# A nanobody against a helix and a strand of scavenger receptor M130

Nonpolar side chains gain from being buried, whereas polar groups give up their water and need new partners in return. A binder had to satisfy both on this target, scavenger receptor cysteine-rich type 1 M130 from Paramuricea clavata, where exposed hydrophobic residues lay among charges and amides.

Target sequence: MKTIYDNERAQDSRRSPRVGQSRFAILGDSMLKQINARRIQQGMKHKIVVKTFPGAGIKEMNHYVKPTLLTAPNKLILHVGTNDLQRMTPDELLTHVQKLGESITRENGNIELVLSEIITRNDDKTLADKVNEYNKGLAQLCIERNWCLIRHNNIDVNHLNNYGLHLNKQGTSVLAKNIKQFLNRN

Starting nanobody: QVQLVESGGGPVEAGGSLRLSCAASGRTFDILAFAWFRQAPGKEREFLSVLGWSGKLLSIADSVKGRFTMSRDPAKITVYLQMNGLKPEDTAVYYCAAMRELLTIRRLSESSFDDWGQGTQVTVSS

Folding the sequences together gives this model.
């Protein structure tokens, strides 16, 4: 199965040394707070922008994504949903994610949508179970819609701080590596 | 780590039906999706269908839509391909495949599947 995103790029004579350079945007909630765009960009010829919106859920992200869409990035990575599971079921969240993803891809055919799994948690068993259910549904949604998904199944409770929600330093490093590895694939 | 065994192939007359089975064993808790592919003599492997671990049909190829159905037995880790209205051009080796937990899910292709069965031959006579 081929994607509609392939290597057709406009040549920009104003910046000829950057022929073939892609722009990648990474948007999410506070889980991205410690992600360093320059560290991800190191060794790449692509531009990386990271934008964090503390406390954002899926409904807020629907609005927050719009300025970034106007810049027409080649890839858009969305990391959102942790804040929503306190207020809605995994199925409700998946419905909102599907609608947002469909809106983005329908209106921005050259943007490759990449969803990012939300992180496991150890502060609340019910919420941890919801995270598991959501992430499994997200994988199915991405397969169905032919959207890319960055998984974080290599992040476990040992990568969380003492409160069991936010990442510790090693967890942040693993999250950044997962994103970078995805972006480095040819 | 996941073993897949297909069965149910064989000869069948045009217009007939067959049901293929794929039994999974091993570390099946990591499976996200199952798929059926086929490969006719001298041709590249062709995607047919993908079923999510929950039993939801996620995609099916236009060439077999309306004739083939994919399902699973929730009590066993077994998936099925029900094939109706078989034609001579459906003659192929049919493969079951499993997608396990991966760091990334990219565009759906042969490379999206980690484990493969050895295949079962379906031969449709005119």
């Amino acid at each position: 199965m081929k994607t509609i995103y392939d290597n057709e790029r406009a040549q920009d004579s104003r910046r000829s040394p950057r022929v073939g350079q892609s722009r990648f945007a990474i948007l999410g909630d506070s889980m991205l707070k410690q992600i360093n765009a320059r560290r991800i960009q190191q060794g790449m010829k692509h531009k990386i922008v990271v934008k964090t919106f503390p406390g954002a859920g899926i409904k807020e992200m629907n609005h927050y994504v719009k300025p970034t869409l106007l810049t027409a990035p080649n890839k858009l990575i969305l990391h959102v949903g942790t804040n929503d599971l306190q207020r809605m079921t995994p199925d409700e969240l998946l419905t909102h994610v599907q609608k947002l993803g469909e809106s983005i891809t329908r209106e921005n055919g050259n943007i490759e949508l990449v969803l990012s799994e939300i992180i496991t948690r150890n502060d609340d068993k019910t919420l941890a179970d919801k995270v598991n259910e959501y992430n499994k549904g997200l994988a199915q949604l991405c397969i169905e819609r032919n959207w890319c998904l960055i998984r974080h199944n290599n992040i476990d409770v040992n990568h969380l701080n003492n409160y069991g929600l936010h990442l510790n330093k090693q967890g942040t490093s693993v999250l950044a590596k997962n994103i970078k590895q995805f972006l480095n694939r040819n | 780590q996941v073993q897949l065994v297909e069965s149910g192939g064989g000869p069948v007359e045009a217009g007939g039906s067959l049901r293929l089975s794929c039994a999974a064993s091993g570390r099946t808790f990591d499976i996200l999706a199952f798929a059926w592919f086929r490969q006719a003599p001298g041709k590249e492997r062709e995607f047919l269908s993908v079923l999510g671990w929950s039993g939801k049909l996620l995609s099916i190829a236009d060439s077999v839509k309306g004739r083939f159905t994919m399902s699973r037995d929730p009590a066993k880790i077994t998936v099925y391909l029900q094939m109706n209205g078989l034609k001579p051009e459906d003659t192929a080796v049919y493969y079951c495949a499993a997608m396990r937990e991966l760091l990334t899910i990219r565009r759906l292709s042969e490379s999206s599947f980690d484990d493969w069965g050895q295949g079962t031959q379906v031969t449709v006579s005119s």

Residues are numbered sequentially along each chain, not by an antibody scheme. All structures and binding outcomes were computed, not measured. Each design was made from the best one so far, called the reference, and compared with it.

## CDR2 on the helix and CDR3 along the strand

The variant with L58N in CDR2 and T104L and S109I in CDR3 lost predicted affinity. L58 had rested against Q140, I143 and E144 of the target helix, T104 had met target F182, and S109 had no steady partner. Asparagine may have covered the helix poorly, but the design had no reliable pose in which to check.

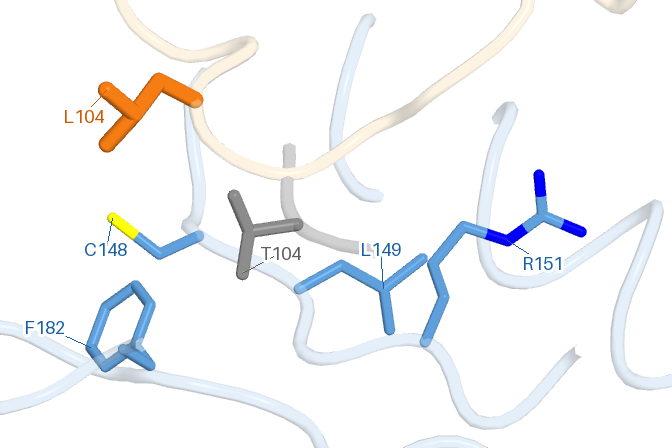
T104L overlaid on the earlier pose near target L149, R151 and F182, with the old side chain gray, the new one orange and the target blue. Each close-up shows one of several predicted models, with close polar atoms joined by dashes; the description keeps to bonds found in a majority of the models.

Under K56R and L58S in CDR2 and R107K in CDR3, binding was predicted to be disfavoured. K56 and R107 had formed salt bridges with target E144 and E112. Both changes conserved charge, so suspicion fell on the loss of leucine again, although no dependable complex emerged.

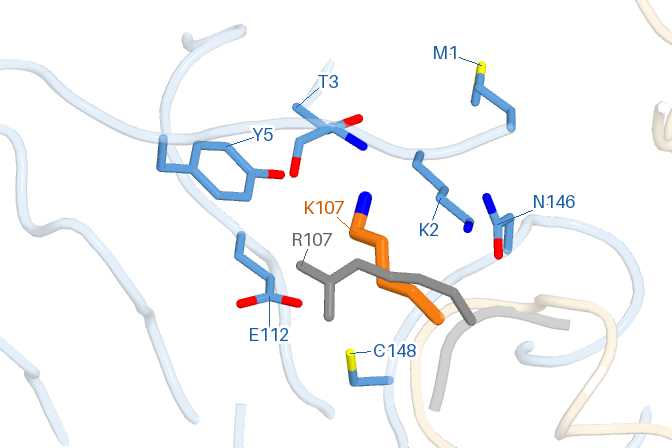
R107K near target T3, E112 and N146.

The binder carrying G52E, S54I and T104Q underperformed the reference in prediction. In CDR2, G52 had grazed target Q140 and S54 had hydrogen-bonded to it, which an isoleucine side chain cannot do. Glutamine also put an amide where T104 had met target F182. The pose was too uncertain to separate these possible costs.

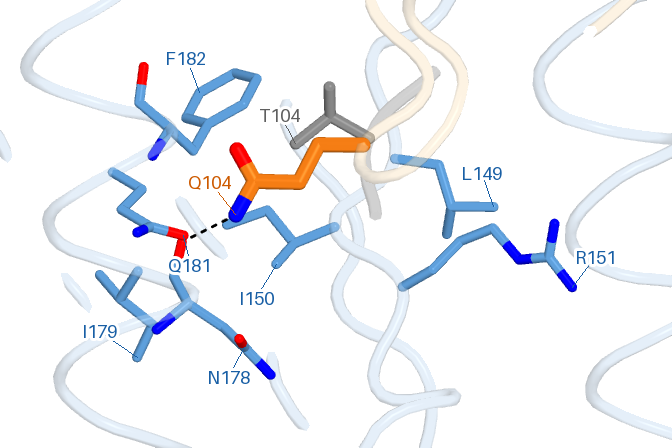
T104Q near target L149, Q181 and F182.

For W53Y in CDR2 with L103R in CDR3, predicted binding was sharply up. Y53 settled against target K136 and Q140, which tryptophan had only brushed. R103 kept the backbone pairing with target R151 and added hydrogen bonds to N153 and N154, amides that plausibly suited a long hydrogen-bond donor better than leucine. Binder F29, S54 and L102 also gained hydrogen bonds involving backbone atoms. The pair shared the credit, and this design became the reference.

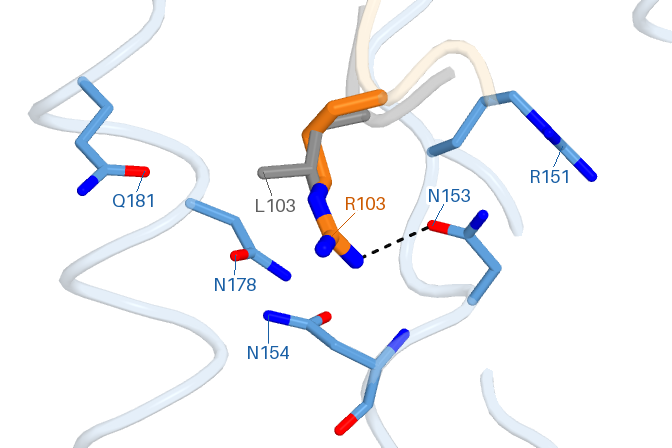
L103R near target R151, N153 and N154.

## Around target Q140 and R151

The model suggested that S54N, with R107D and S109T in CDR3, left affinity far lower. N54 lost serine's hydrogen bonds to target Q140. R107 had by now only skimmed target N146, and neither D107 nor T109 found a steady partner. The binder shifted, and L102 and R103 lost their backbone bonds to target R151, a likely source of the decline.

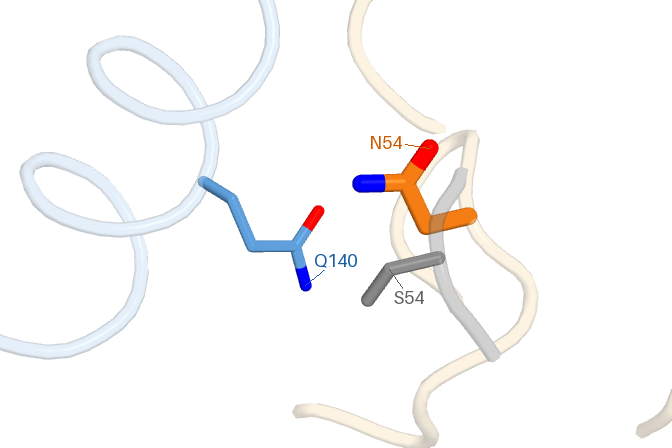
S54N beside target Q140.

Scoring placed Y53I, S54K and I105V below the reference in predicted binding. K54 lay against target K136 and Q140, but I53 hardly reached Q140. In CDR3, I105 had nestled among target A139, I143 and L149 and paired with the L149 backbone. The shorter valine lost all of this in a shifted pose, suggesting that the hydrophobic patch needed fuller coverage.

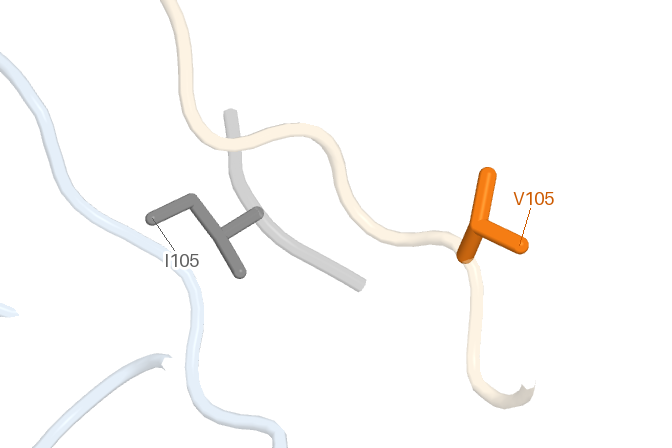
I105V with the old binder overlaid on the new pose, and no target residue close enough to draw.

The variant with Y53W, S54N and, in CDR3, L102F lost much of its predicted affinity. W53 touched target K136 but not Q140, and N54 met Q140 without hydrogen bonding. F102 reached target C142, I143, C148 and L149, but the binder moved, and positions 102 and 103 lost their bonds to target R151. New hydrophobic contact apparently did not make up for them.

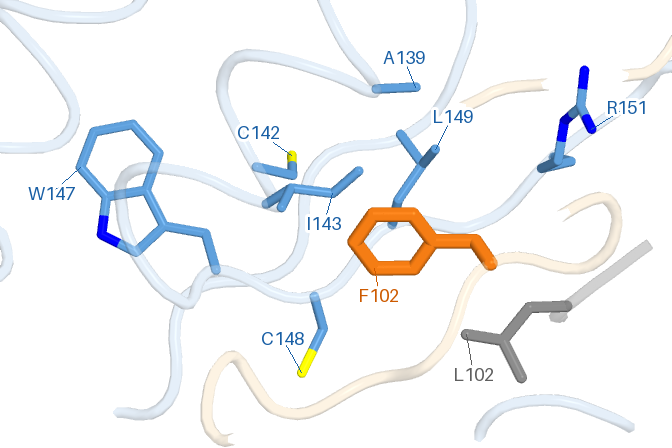
L102F near target C142, I143 and L149, with the old binder overlaid on the new pose.

## Around target I143 and F182

Under A33S in CDR1, G52N in CDR2 and M99W in CDR3, binding was predicted to be strongly disfavoured. A33 and G52 had lightly touched target I143 and Q140, while M99 had leaned on I143. Every replacement was larger, so crowding was plausible, but no trustworthy pose was available to show it.

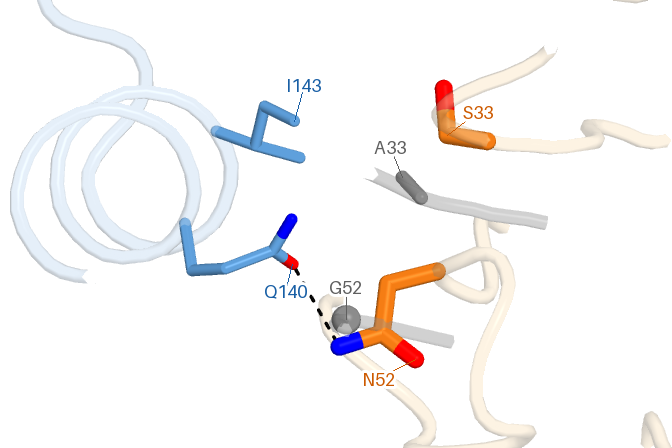
G52N and A33S near target Q140 and I143.

The binder carrying M99L, T104I and S109T, all in CDR3, outperformed the reference in prediction and replaced it. L99 made less contact with target I143, and T109 had no steady partner. I104 gave up threonine's hydrogen bond to target R185 but stayed against F182, whose ring may have preferred a wholly nonpolar neighbour. Binder E101 gained a backbone bond to target N153 and I105 reached R151, while Y53 lost its packing. No single change could be credited.

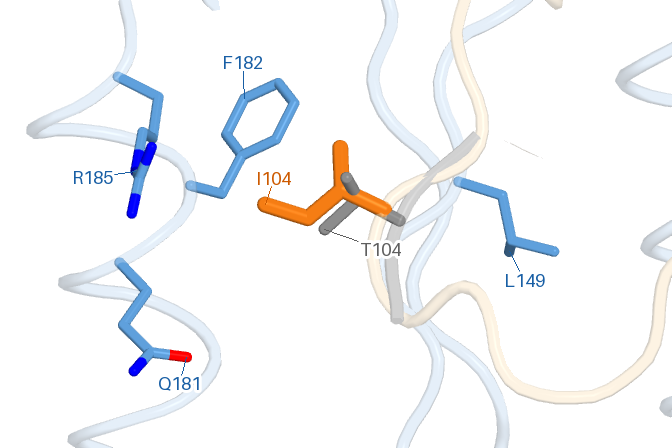
T104I near target F182 and R185.

## The loop at target N153 and the adjoining helix

For S54N with E101N in CDR3, predicted binding was flat, and the reference stayed. N54 retained only the backbone-mediated bond to target Q140, and N101 kept the one to target N153. The glutamate's charge therefore seemed dispensable.

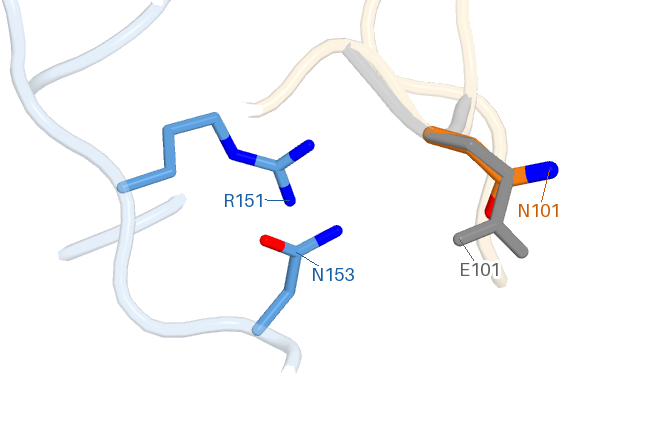
E101N near target R151 and N153.

The model suggested that Y53N and E101T left affinity much lower. T101 preserved the bond to target N153, and N53 still hydrogen-bonded to target Q140. However, binder F29 and S54 lost backbone-mediated bonds to target K136 and Q140, so the aromatic ring may have helped to seat these loops.

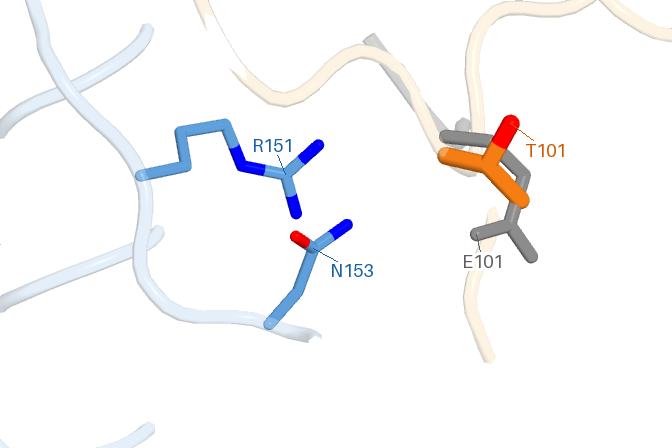
E101T near target R151 and N153.

Scoring placed L32Y in CDR1 with I105V far below the reference in predicted binding. L32 and I105 had both pressed on target A139 and R151, so this design enlarged one side chain and shortened the other around a shared surface. Either could have spoiled the fit, and the model settled on no credible pose.

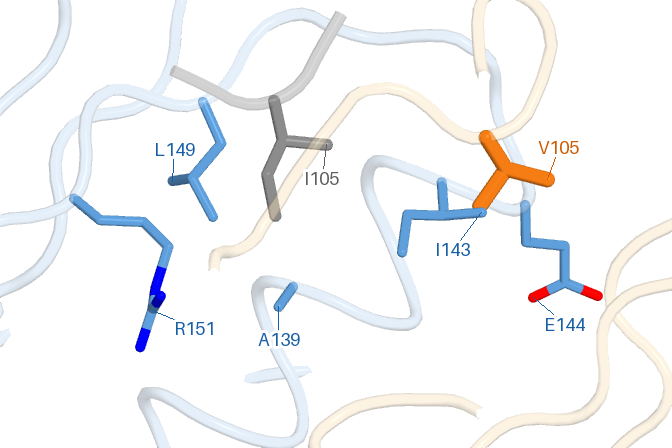
I105V overlaid on the earlier pose near target A139, I143 and L149.

The variant with E101N and R106P, both in CDR3, roughly kept its predicted affinity and was not adopted. N101 bonded to target R151 instead of N153, and proline only grazed the surface where R106 had lain against target C148 and F182. As the binder shifted, framework F37 and F47 reached target I4, perhaps offsetting losses along the helix.

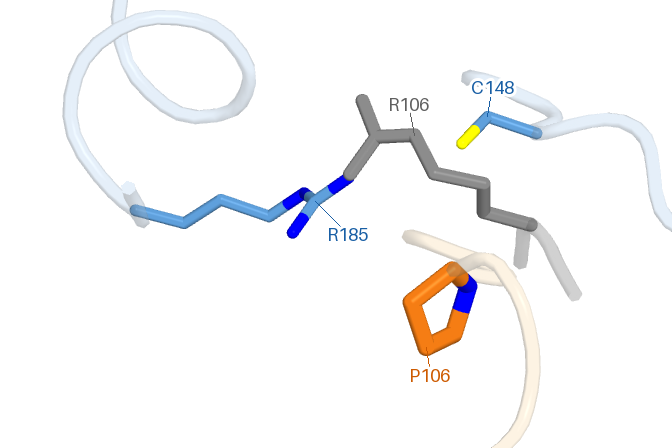
R106P near target C148 and R185, with the old binder overlaid on the new pose.

Under L32S, R103Y and I104V, binding was predicted to be heavily disfavoured. Serine and valine offered less nonpolar surface where L32 had met target A139 and I104 had met target F182. Tyrosine replaced the arginine that had bonded to target N153. Without a reliable pose, the loss could not be apportioned.

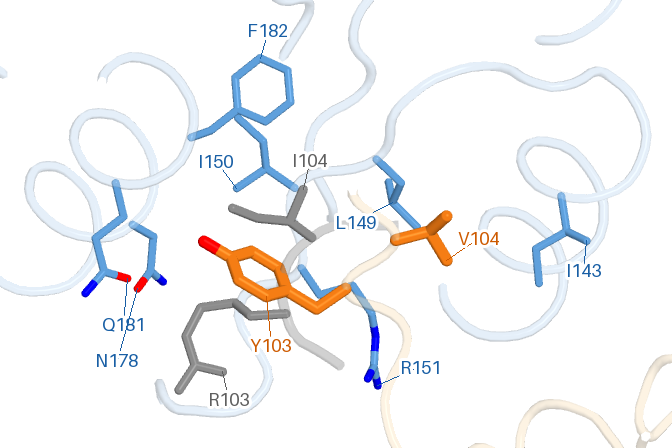
R103Y and I104V overlaid on the earlier pose near target L149, R151 and F182.

The binder carrying L32Q, G52H and K56N fell far short of the reference in prediction. These changes made L32's contact with target A139 polar, added bulk beside target Q140 and removed the charge that had paired with target E144. Each was a plausible cost, but the pose was again unresolved.

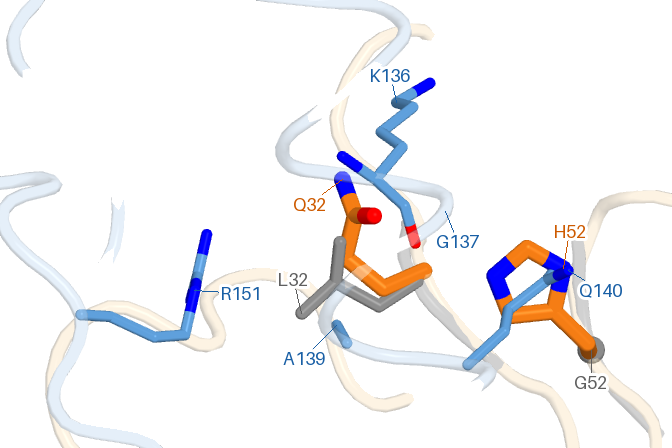
L32Q and G52H overlaid on the earlier pose near target K136, A139 and Q140.

## CDR3 and the target's N-terminus

For S54N with R107D and S112D in CDR3, predicted binding was up, and this design became the reference. N54 hydrogen-bonded to target Q140, while D112 had no steady contact. Where R107 had skimmed target N146, D107 hydrogen-bonded to it, touched target T3 and formed a salt bridge with target R15. Binder L108 and F47 also engaged target I4, although R106 left target F182.

S54N and R107D had earlier appeared in a design predicted to be far worse. This one differed from it only by M99L, T104I and S112D, so the aspartate's salt bridge apparently depended on its surroundings.

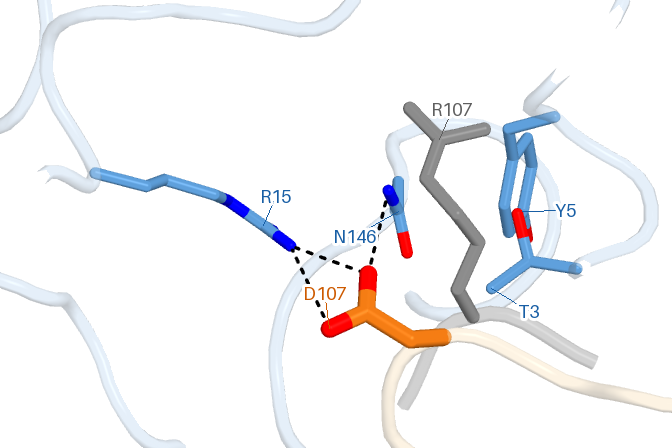
R107D near target T3, R15 and N146, with the old binder overlaid on the new pose.

## The whole interface

That last design was the best overall, with a confidently modelled interface and far better predicted binding than the start. It carried W53Y, S54N, M99L, L103R, T104I, R107D, S109T and S112D.

Final nanobody: QVQLVESGGGPVEAGGSLRLSCAASGRTFDILAFAWFRQAPGKEREFLSVLGYNGKLLSIADSVKGRFTMSRDPAKITVYLQMNGLKPEDTAVYYCAALRELRIIRDLTESDFDDWGQGTQVTVSS

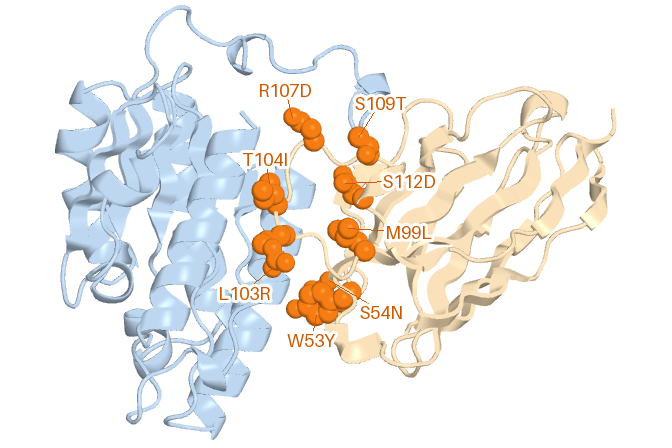
The final complex, with the target pale blue, the binder pale orange and side chains that differ from the start as orange spheres.

The predictions favoured a CDR3 whose backbone paired with target L149 and R151, supported by isoleucine at binder position 105 over target A139, I143 and L149. They also favoured arginine at 103 beside target N153 and N154, and isoleucine at 104 against target F182. Along the target helix, the better designs kept leucines at binder positions 32 and 58, tyrosine at 53, a small hydrogen-bonding residue at 54 and lysine at 56 opposite target E144. Aspartate at 107 suited target R15 only in the final setting, while positions 101 and 106 tolerated some change.

Because changes always came in groups, these preferences remained inferences. The predictions disfavoured designs that enlarged G52, replaced L32 or L58, shortened I105, removed the ring at 53, or pulled CDR3 away from the backbone of target R151.